The target is the siderophore-interacting protein C-terminal domain-containing protein from Zavarzinia compransoris.

Target sequence: MDVIGPGGGGFTPAAFCLFLGDDAALPAIGRCLEALPAVSRALALIEVDGPEDEQGFATTAAVEIRWLYRRGAAPGTTGLLFDALRAVEFPPGEADIQVWAGLEYEAFRRIRHYLRETRGVPKGRQLVVSYWRRGAEQKSLAAAAVNLGRRLFGG

Starting minibinder sequence: GEEEARELLRRMGLSEDDVDDLVALEKQVNASGSEEEALRALKEFYREARKKPGSEESFMAFFAAVYRAASPEERRKLLRTYRRIMQ

In silico complex, binder last:
């Protein structure tokens, strides 16, 4: 069994799958959702700027998506994902849950702690990663990446 | 330059093979004569990345870095192009 990160190509199926992330994690969440078997049930909590950023996913699984809108707030400055997570009703029998999250660094710390310490989700049943950090100097990290992105979207 | 970009990709945790592949992809896209040619290169890159252990995760981390550095307008274009290269 191959449990892997954001790409979704080995994501361990569970009866209940929970996904969390902002729009930077949308591709990874989408790959996971589209790879789910039809028998899985999934909830995805996704933070975006506004309704215009919603997208559909091609999946046969029973998926609920809760879109969370920043409404002008800057990325990395809200509590939207954490507040939505606190409202989730986890199914009984915690062993049949899988959590995947791709988050801003501070949200990552807070959500990982909450899942482990408050919800008791075992380490082997969750993959919670930090994709970016607000306020970090990322100019050099983005140089090659931005060049590639600008060339792709210049036309 | 190129060596600075390679160092940054290494700090993101990408393997030397993934770094080489991304640098080569950038050069191929730069040399492309059309959007269609660039899109074809991106589709092939992604297909090959899916074949290697860990490379799809590297691509997603790279995408997230590009996405967060982009302007709001560029972000919408990035997501549209991403959907096109996925299938």
């Amino acid at each position: 069994m191959d449990v892997i990160g954001p790409g979704g190509g080995g994501f361990t199926p569970a009866a209940f799958c929970l996904f969390l992330g902002d729009d930077a994690a949308l591709p990874a969440i989408g790959r996971c959702l589209e790879a789910l078997p039809a028998v899985s049930r999934a909830l995805a909590l996704i933070e975006v700027d506004g309704p215009e950023d919603e997208q559909g996913f091609a999946t046969t699984a029973a998926v609920e998506i809760r879109w969370l809108y920043r409404r002008g707030a800057a990325p990395g400055t809200t509590g939207l994902l954490f507040d939505a997570l606190r409202a989730v009703e986890f199914p009984p029998g915690e062993a049949d849950i899988q959590v995947w999250a791709g988050l801003e660094y501070e949200a990552f710390r807070r959500i990982r702690h909450y899942l482990r310490e408050t919800r008791g989700v075992p380490k082997g049943r969750q993959l919670v990663v930090s994709y970016w950090r607000r306020g970090a100097e990322q100019k050099s990290l983005a140089a090659a990446a931005v060049n590639l992105g600008r060339r792709l979207f210049g036309g | 330059g190129e060596e600075e970009a390679r160092e940054l990709l290494r700090r993101m945790g990408l393997s030397e093979d993934d770094v080489d592949d991304l640098v080569a992809l950038e050069k191929q896209v730069n040399a492309s004569g059309s959007e269609e040619e660039a899109l074809r290169a991106l589709k092939e890159f992604y297909r090959e990345a899916r074949k290697k252990p860990g490379s799809e995760e590297s691509f997603m981390a790279f995408f997230a870095a590009v996405y967060r550095a982009a302007s709001p307008e560029e972000r919408r274009k990035l997501l549209r192009t991403y959907r096109r290269i996925m299938q």

Every structure and binding outcome described here is a computational prediction, not a measurement.

## Mutant 1: M60F

Carrying M60F, the binder is predicted to bind far better than the starting design, our first template. On binder helix 4, methionine packs against the target's P6, P27 and A28. Phenylalanine keeps P27 and A28 and trades P6 for G5, R31 and Y131. A less flexible hydrophobic side chain may suit this largely nonpolar patch, although the whole pose also shifts. This mutant becomes the template.

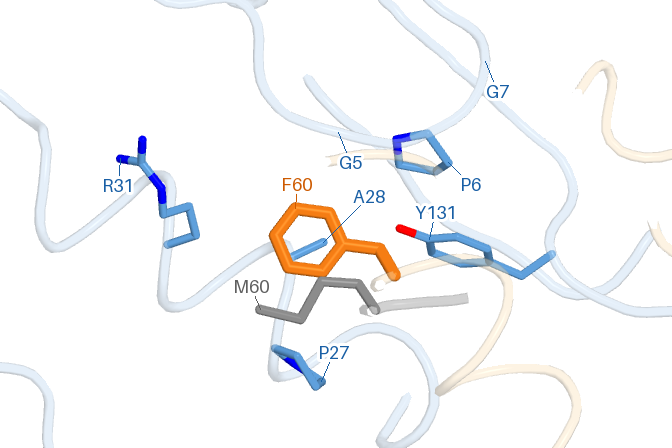
M60F, with the old side chain in gray, the new in orange, and target residues including P27, A28, R31 and Y131 in blue. Throughout, dashed lines are the polar contacts of just the one model drawn; the text goes by what most predictions agree on, which may be fewer bonds.

## Mutant 2: L8V and A64R

With L8V and A64R, predicted binding is greatly weakened relative to the template. L8, on binder helix 1, rests against the target's L141, and A64, on helix 4, against its A24 and Y131. The mutant cannot be placed reliably on the target. Arginine may crowd a site that fits alanine, but the mutations cannot be judged separately. Both are dropped.

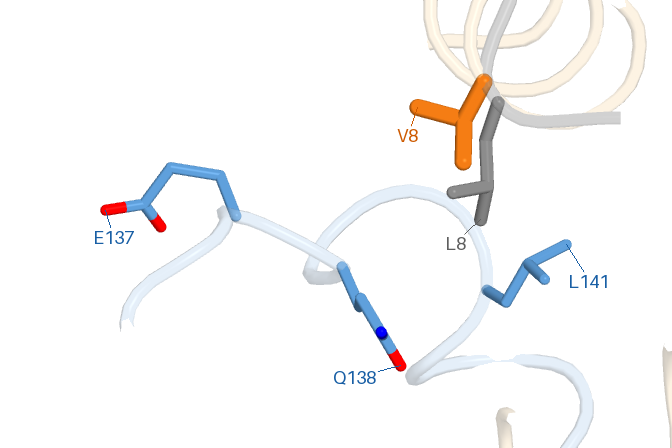
L8V, laid onto the template's pose, near target E137, Q138 and L141.

## Mutant 3: R83L

R83L yields a binder expected to grip the target less firmly than the template. R83, on binder helix 5, forms a salt bridge with the target's E34, whereas leucine only grazes its Q55. The pose shifts, and the binder's Y82 loses its hydrogen bond to Q55. This polar site probably suits arginine better, and R83 stays.

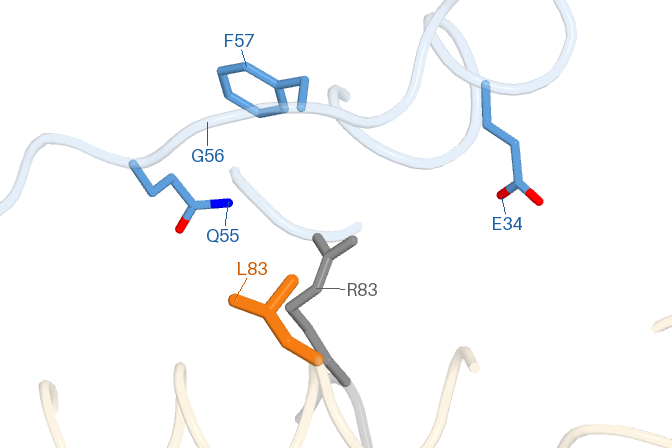
R83L beside target E34, Q55 and F57.

## Mutant 4: N30S and A38V

Carrying N30S and A38V, the binder is predicted to bind like the template. On binder helix 2, N30 hydrogen-bonds to the target's N147, while the shorter serine just brushes its R151. On helix 3, valine packs against target L152 in place of alanine's contact with R151. Either both changes matter little or they cancel. Neither is kept.

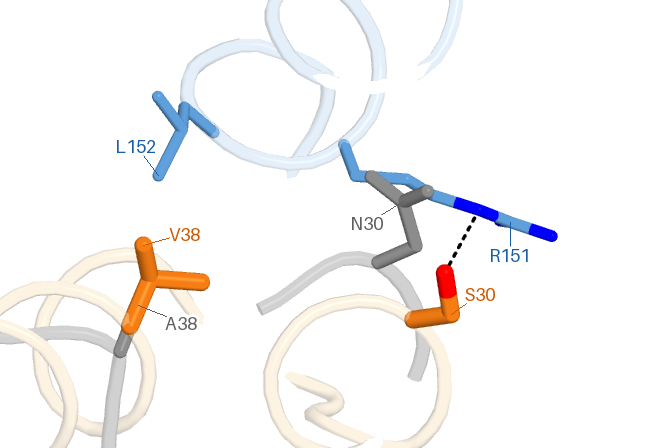
N30S and A38V near target R151 and L152, with the old binder laid onto the new pose.

## Mutant 5: K77L

For K77L, modelled binding is unchanged relative to the template. Lysine and leucine both pack against the target's F153 from binder helix 5. Lysine's hydrocarbon stem may already supply what leucine offers the ring. The template stands.

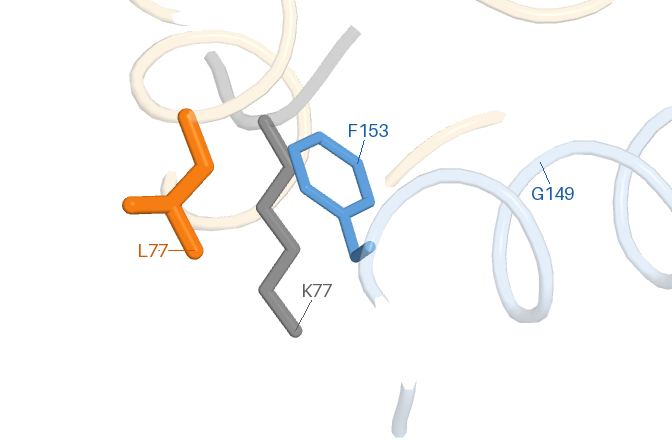
K77L beside target G149 and F153.

## Mutant 6: R83D

R83D yields a binder with a weaker predicted grip than the template. Short, negative aspartate cannot replace arginine's salt bridge to the target's E34 and hardly reaches its Q55. Again the pose shifts and binder Y82 lets go of Q55. Since leucine also does worse, losing arginine is a likelier cause than charge repulsion alone. R83 remains.

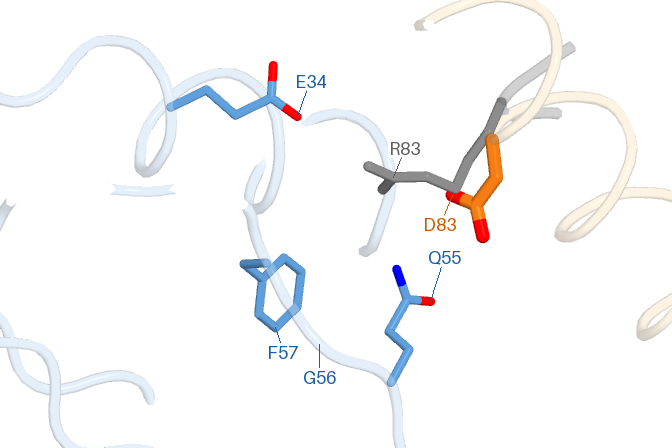
R83D beside target E34, Q55 and F57.

## Mutant 7: F60L and E74V

Carrying F60L and E74V, the binder is expected to bind about as well as the template. Leucine holds the target's P27 and A28 but gives up G5, R31 and Y131. On binder helix 5, valine packs on target G149 and F153, whereas glutamate lies against V146. Either leucine suffices at position 60 or valine compensates. Neither is adopted.

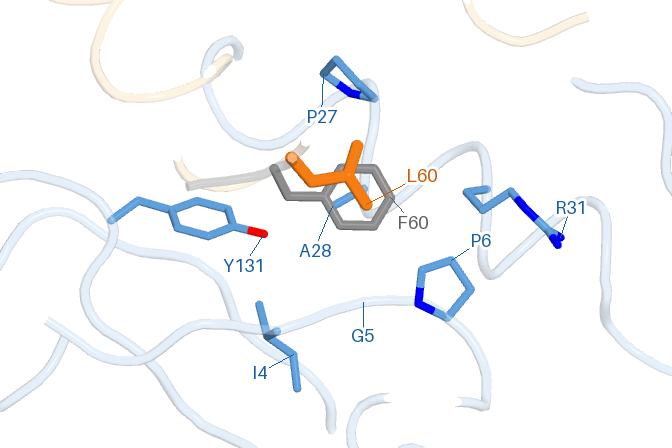
F60L among target residues including P27, A28, R31 and Y131.

## Mutant 8: N30F

With N30F, computed binding stays about level with the template. Phenylalanine forfeits the hydrogen bond to the target's N147 and scarcely meets its R151. That bond therefore seems dispensable, and the ring finds little to pack on. The template keeps N30.

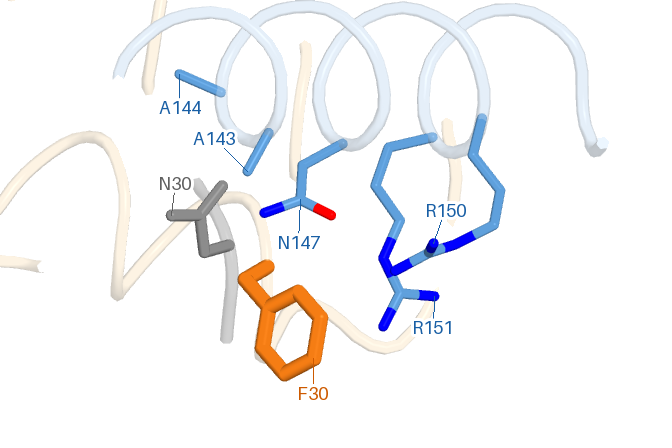
N30F near target N147, R150 and R151.

## Mutant 9: A64L

A64L yields a binder predicted to grip far less firmly than the template. Alanine nestles against the target's A24 and Y131; with leucine, no trustworthy pose emerges. Leucine is also hydrophobic, so size is the likely problem, which would fit the mutant containing A64R too. A64 stays.

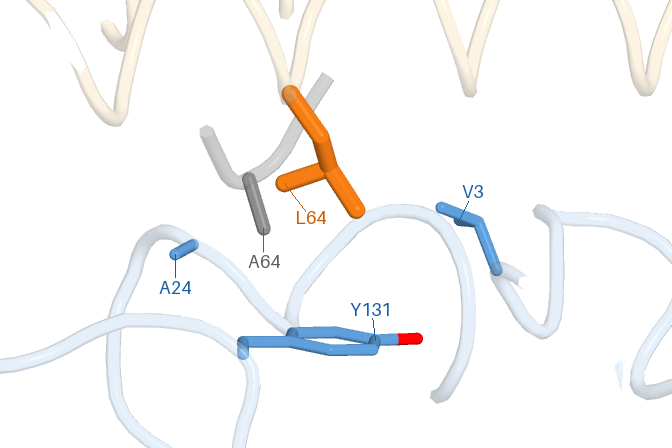
A64L beside target V3, A24 and Y131.

## Mutant 10: E57L and V66M

Carrying E57L and V66M, the binder is predicted to bind much worse than the template. Both lie on binder helix 4. E57 packs on the target's P6 and G7 and hydrogen-bonds to its G8 backbone; leucine touches G5 and P6 but cannot make that bond. V66 contacts target A144 and A145, and methionine contacts A145 and L148. A glycine-rich loop exposes backbone to polar partners, so the lost bond may matter, though methionine could also be responsible. Both are discarded.

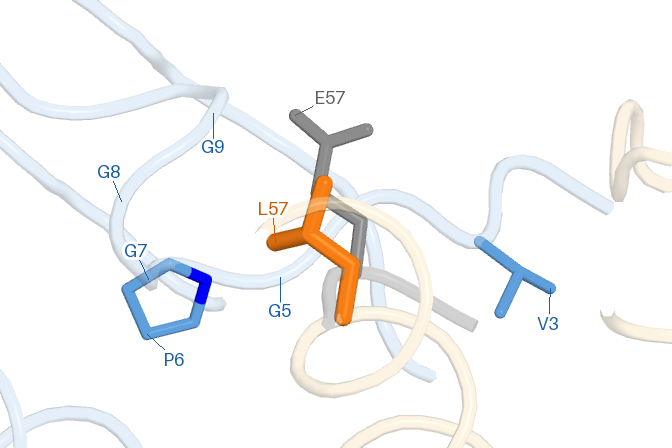
E57L along the target loop from G5 to G9.

## Mutant 11: R50Y and L79M

For R50Y and L79M, predicted binding falls far below the template's. R50, on binder helix 3, sits near the target's like-charged R31, and L79, on helix 5, packs on its D23 and D53. Removing the repulsion might seem helpful, but the mutant has no dependable pose, and the contacts do not explain why. The template is unchanged.

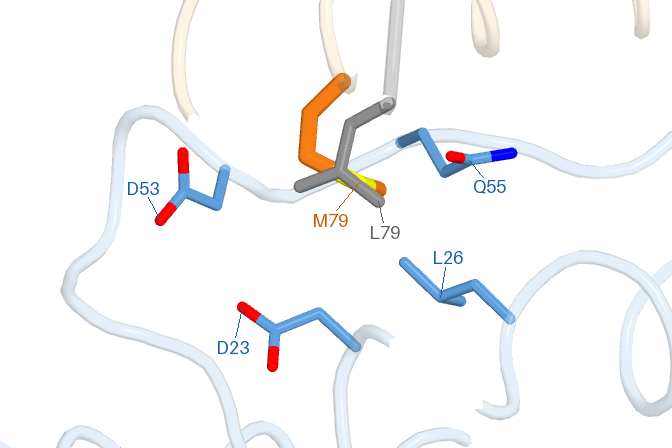
L79M near target D23, L26, D53 and Q55.

## Mutant 12: E56Y and E57V

E56Y with E57V yields a binder whose modelled grip is much looser than the template's. On binder helix 4, E56 forms a salt bridge with the target's R31; tyrosine instead lies on its G5 and P6. Valine touches target G7 and G8 without glutamate's backbone hydrogen bond, and the pose shifts. The lost polar pairings plausibly explain the drop, though their shares are unknown. Both glutamates stay.

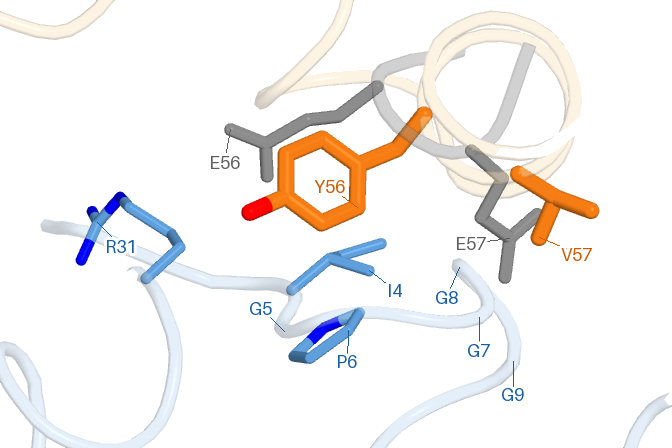
E56Y and E57V near target R31 and the loop from G5 to G9.

## Mutant 13: E4A

Carrying E4A, the binder is expected to bind much like the template. On binder helix 1, either side chain only skims the target's S140, so there is probably little to gain or lose. E4 is retained.

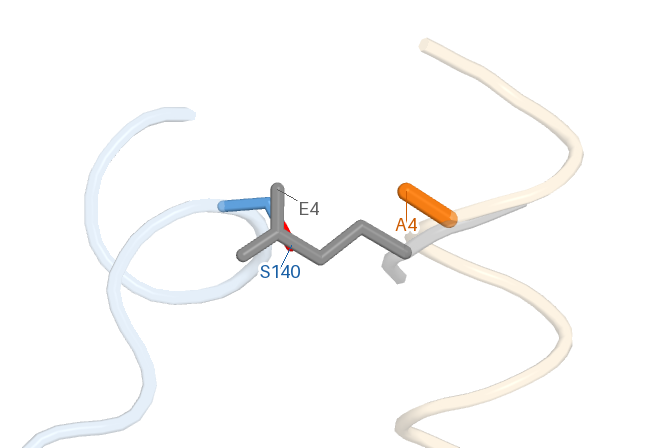
E4A near target S140, with the old binder laid onto the new pose.

## Mutant 14: K77R and Y82M

With K77R and Y82M, predicted binding improves on the template. On binder helix 5, K77 packs on the target's F153, but arginine makes no lasting contact. Y82 packs on target L26, P27 and Q55 and hydrogen-bonds to Q55; methionine instead spans P27 and F153.

The pose shifts: binder L8 gains target A144 and A145, and binder L25 gains L152, while binder R83 loses its salt bridge to E34. The new hydrophobic packing may outweigh the polar losses, but neither mutation can be credited alone. This mutant becomes the template.

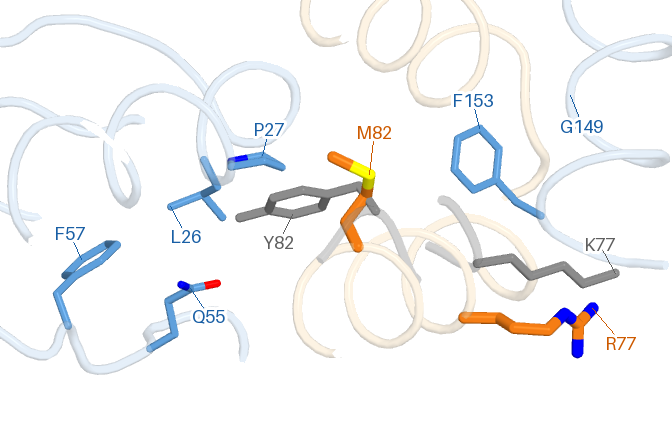
K77R and Y82M with target residues including P27, Q55 and F153.

## Mutant 15: N30Q and L79R

N30Q with L79R yields a binder predicted to grip about as firmly as the new template. N30 is only marginally in touch with the target's R151, and glutamine finds no stable partner. L79 now packs on target L26 and P27; arginine keeps L26 and hydrogen-bonds to Q55 and the D53 backbone. These bonds may simply offset lost packing. Neither mutation is carried forward.

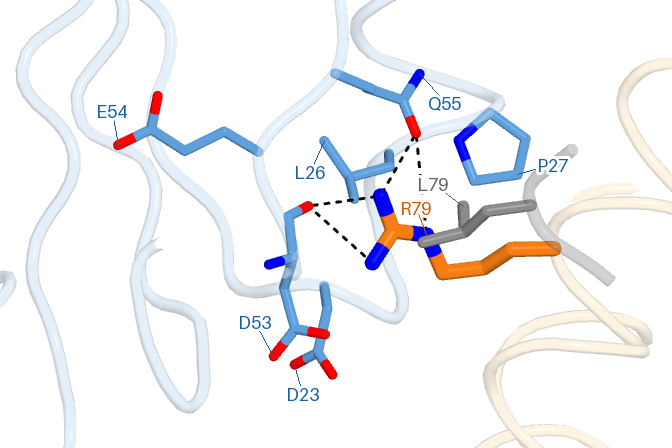
L79R near target L26, P27, D53 and Q55.

## Mutant 16: L9V and L78T

Carrying L9V and L78T, the binder is predicted to bind worse than the template. On binder helix 1, L9 packs on the target's L148, a contact the shorter valine does not sustain. On helix 5, threonine still meets target F153, but is smaller and more polar than leucine. Either change could thin the hydrophobic packing, and both are dropped.

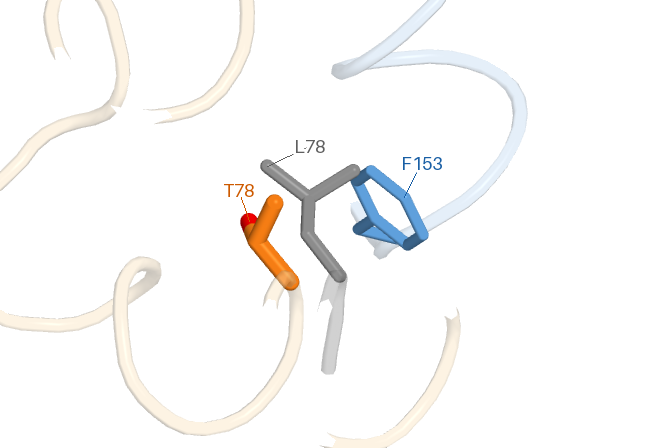
L78T beside target F153.

## What this target wants

The best design is mutant 14, combining M60F, K77R and Y82M. Its interface is modelled with confidence, and it is predicted to bind far better than the starting design.

Final sequence: GEEEARELLRRMGLSEDDVDDLVALEKQVNASGSEEEALRALKEFYREARKKPGSEESFFAFFAAVYRAASPEERRRLLRTMRRIMQ

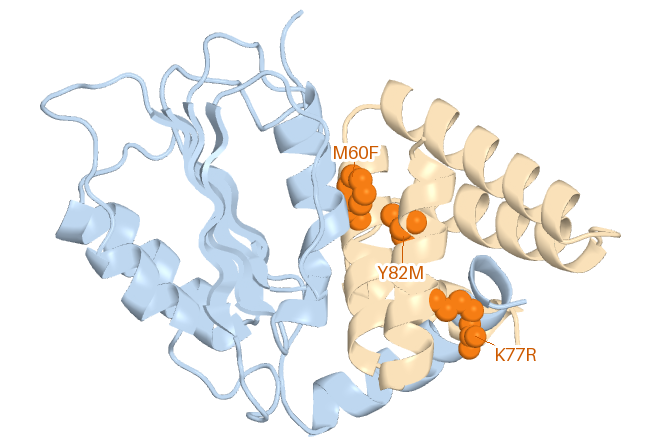
The final complex, with the target in pale blue, the binder in pale orange and the side chains that differ from the start as orange spheres.

The predictions favor hydrophobic cover for two target surfaces. The patch around P27 and A28 takes the binder's F60, supported by F63 and M82. The helix from L141 to F153 takes binder L8, L9, L25, F62, V66 and L78, with M82 bridging the two surfaces.

Around this core, the models favor keeping polar partners: binder E56 for target R31, E57 beside the glycine-rich loop, and R83 within reach of E34 or Q55. Binder Y67 hydrogen-bonds to target D23, and R68 pairs with D22 and D23, though neither is tested by mutation. Binder positions 4, 30 and 77 appear tolerant.

The predictions argue against enlarging the binder's A64 beside target Y131, and against leucine or aspartate at position 83. Less certainly, since the evidence comes from paired mutations, they disfavor hydrophobic replacements for binder E56 and E57, shortening L9 and L78, and combining R50Y with L79M.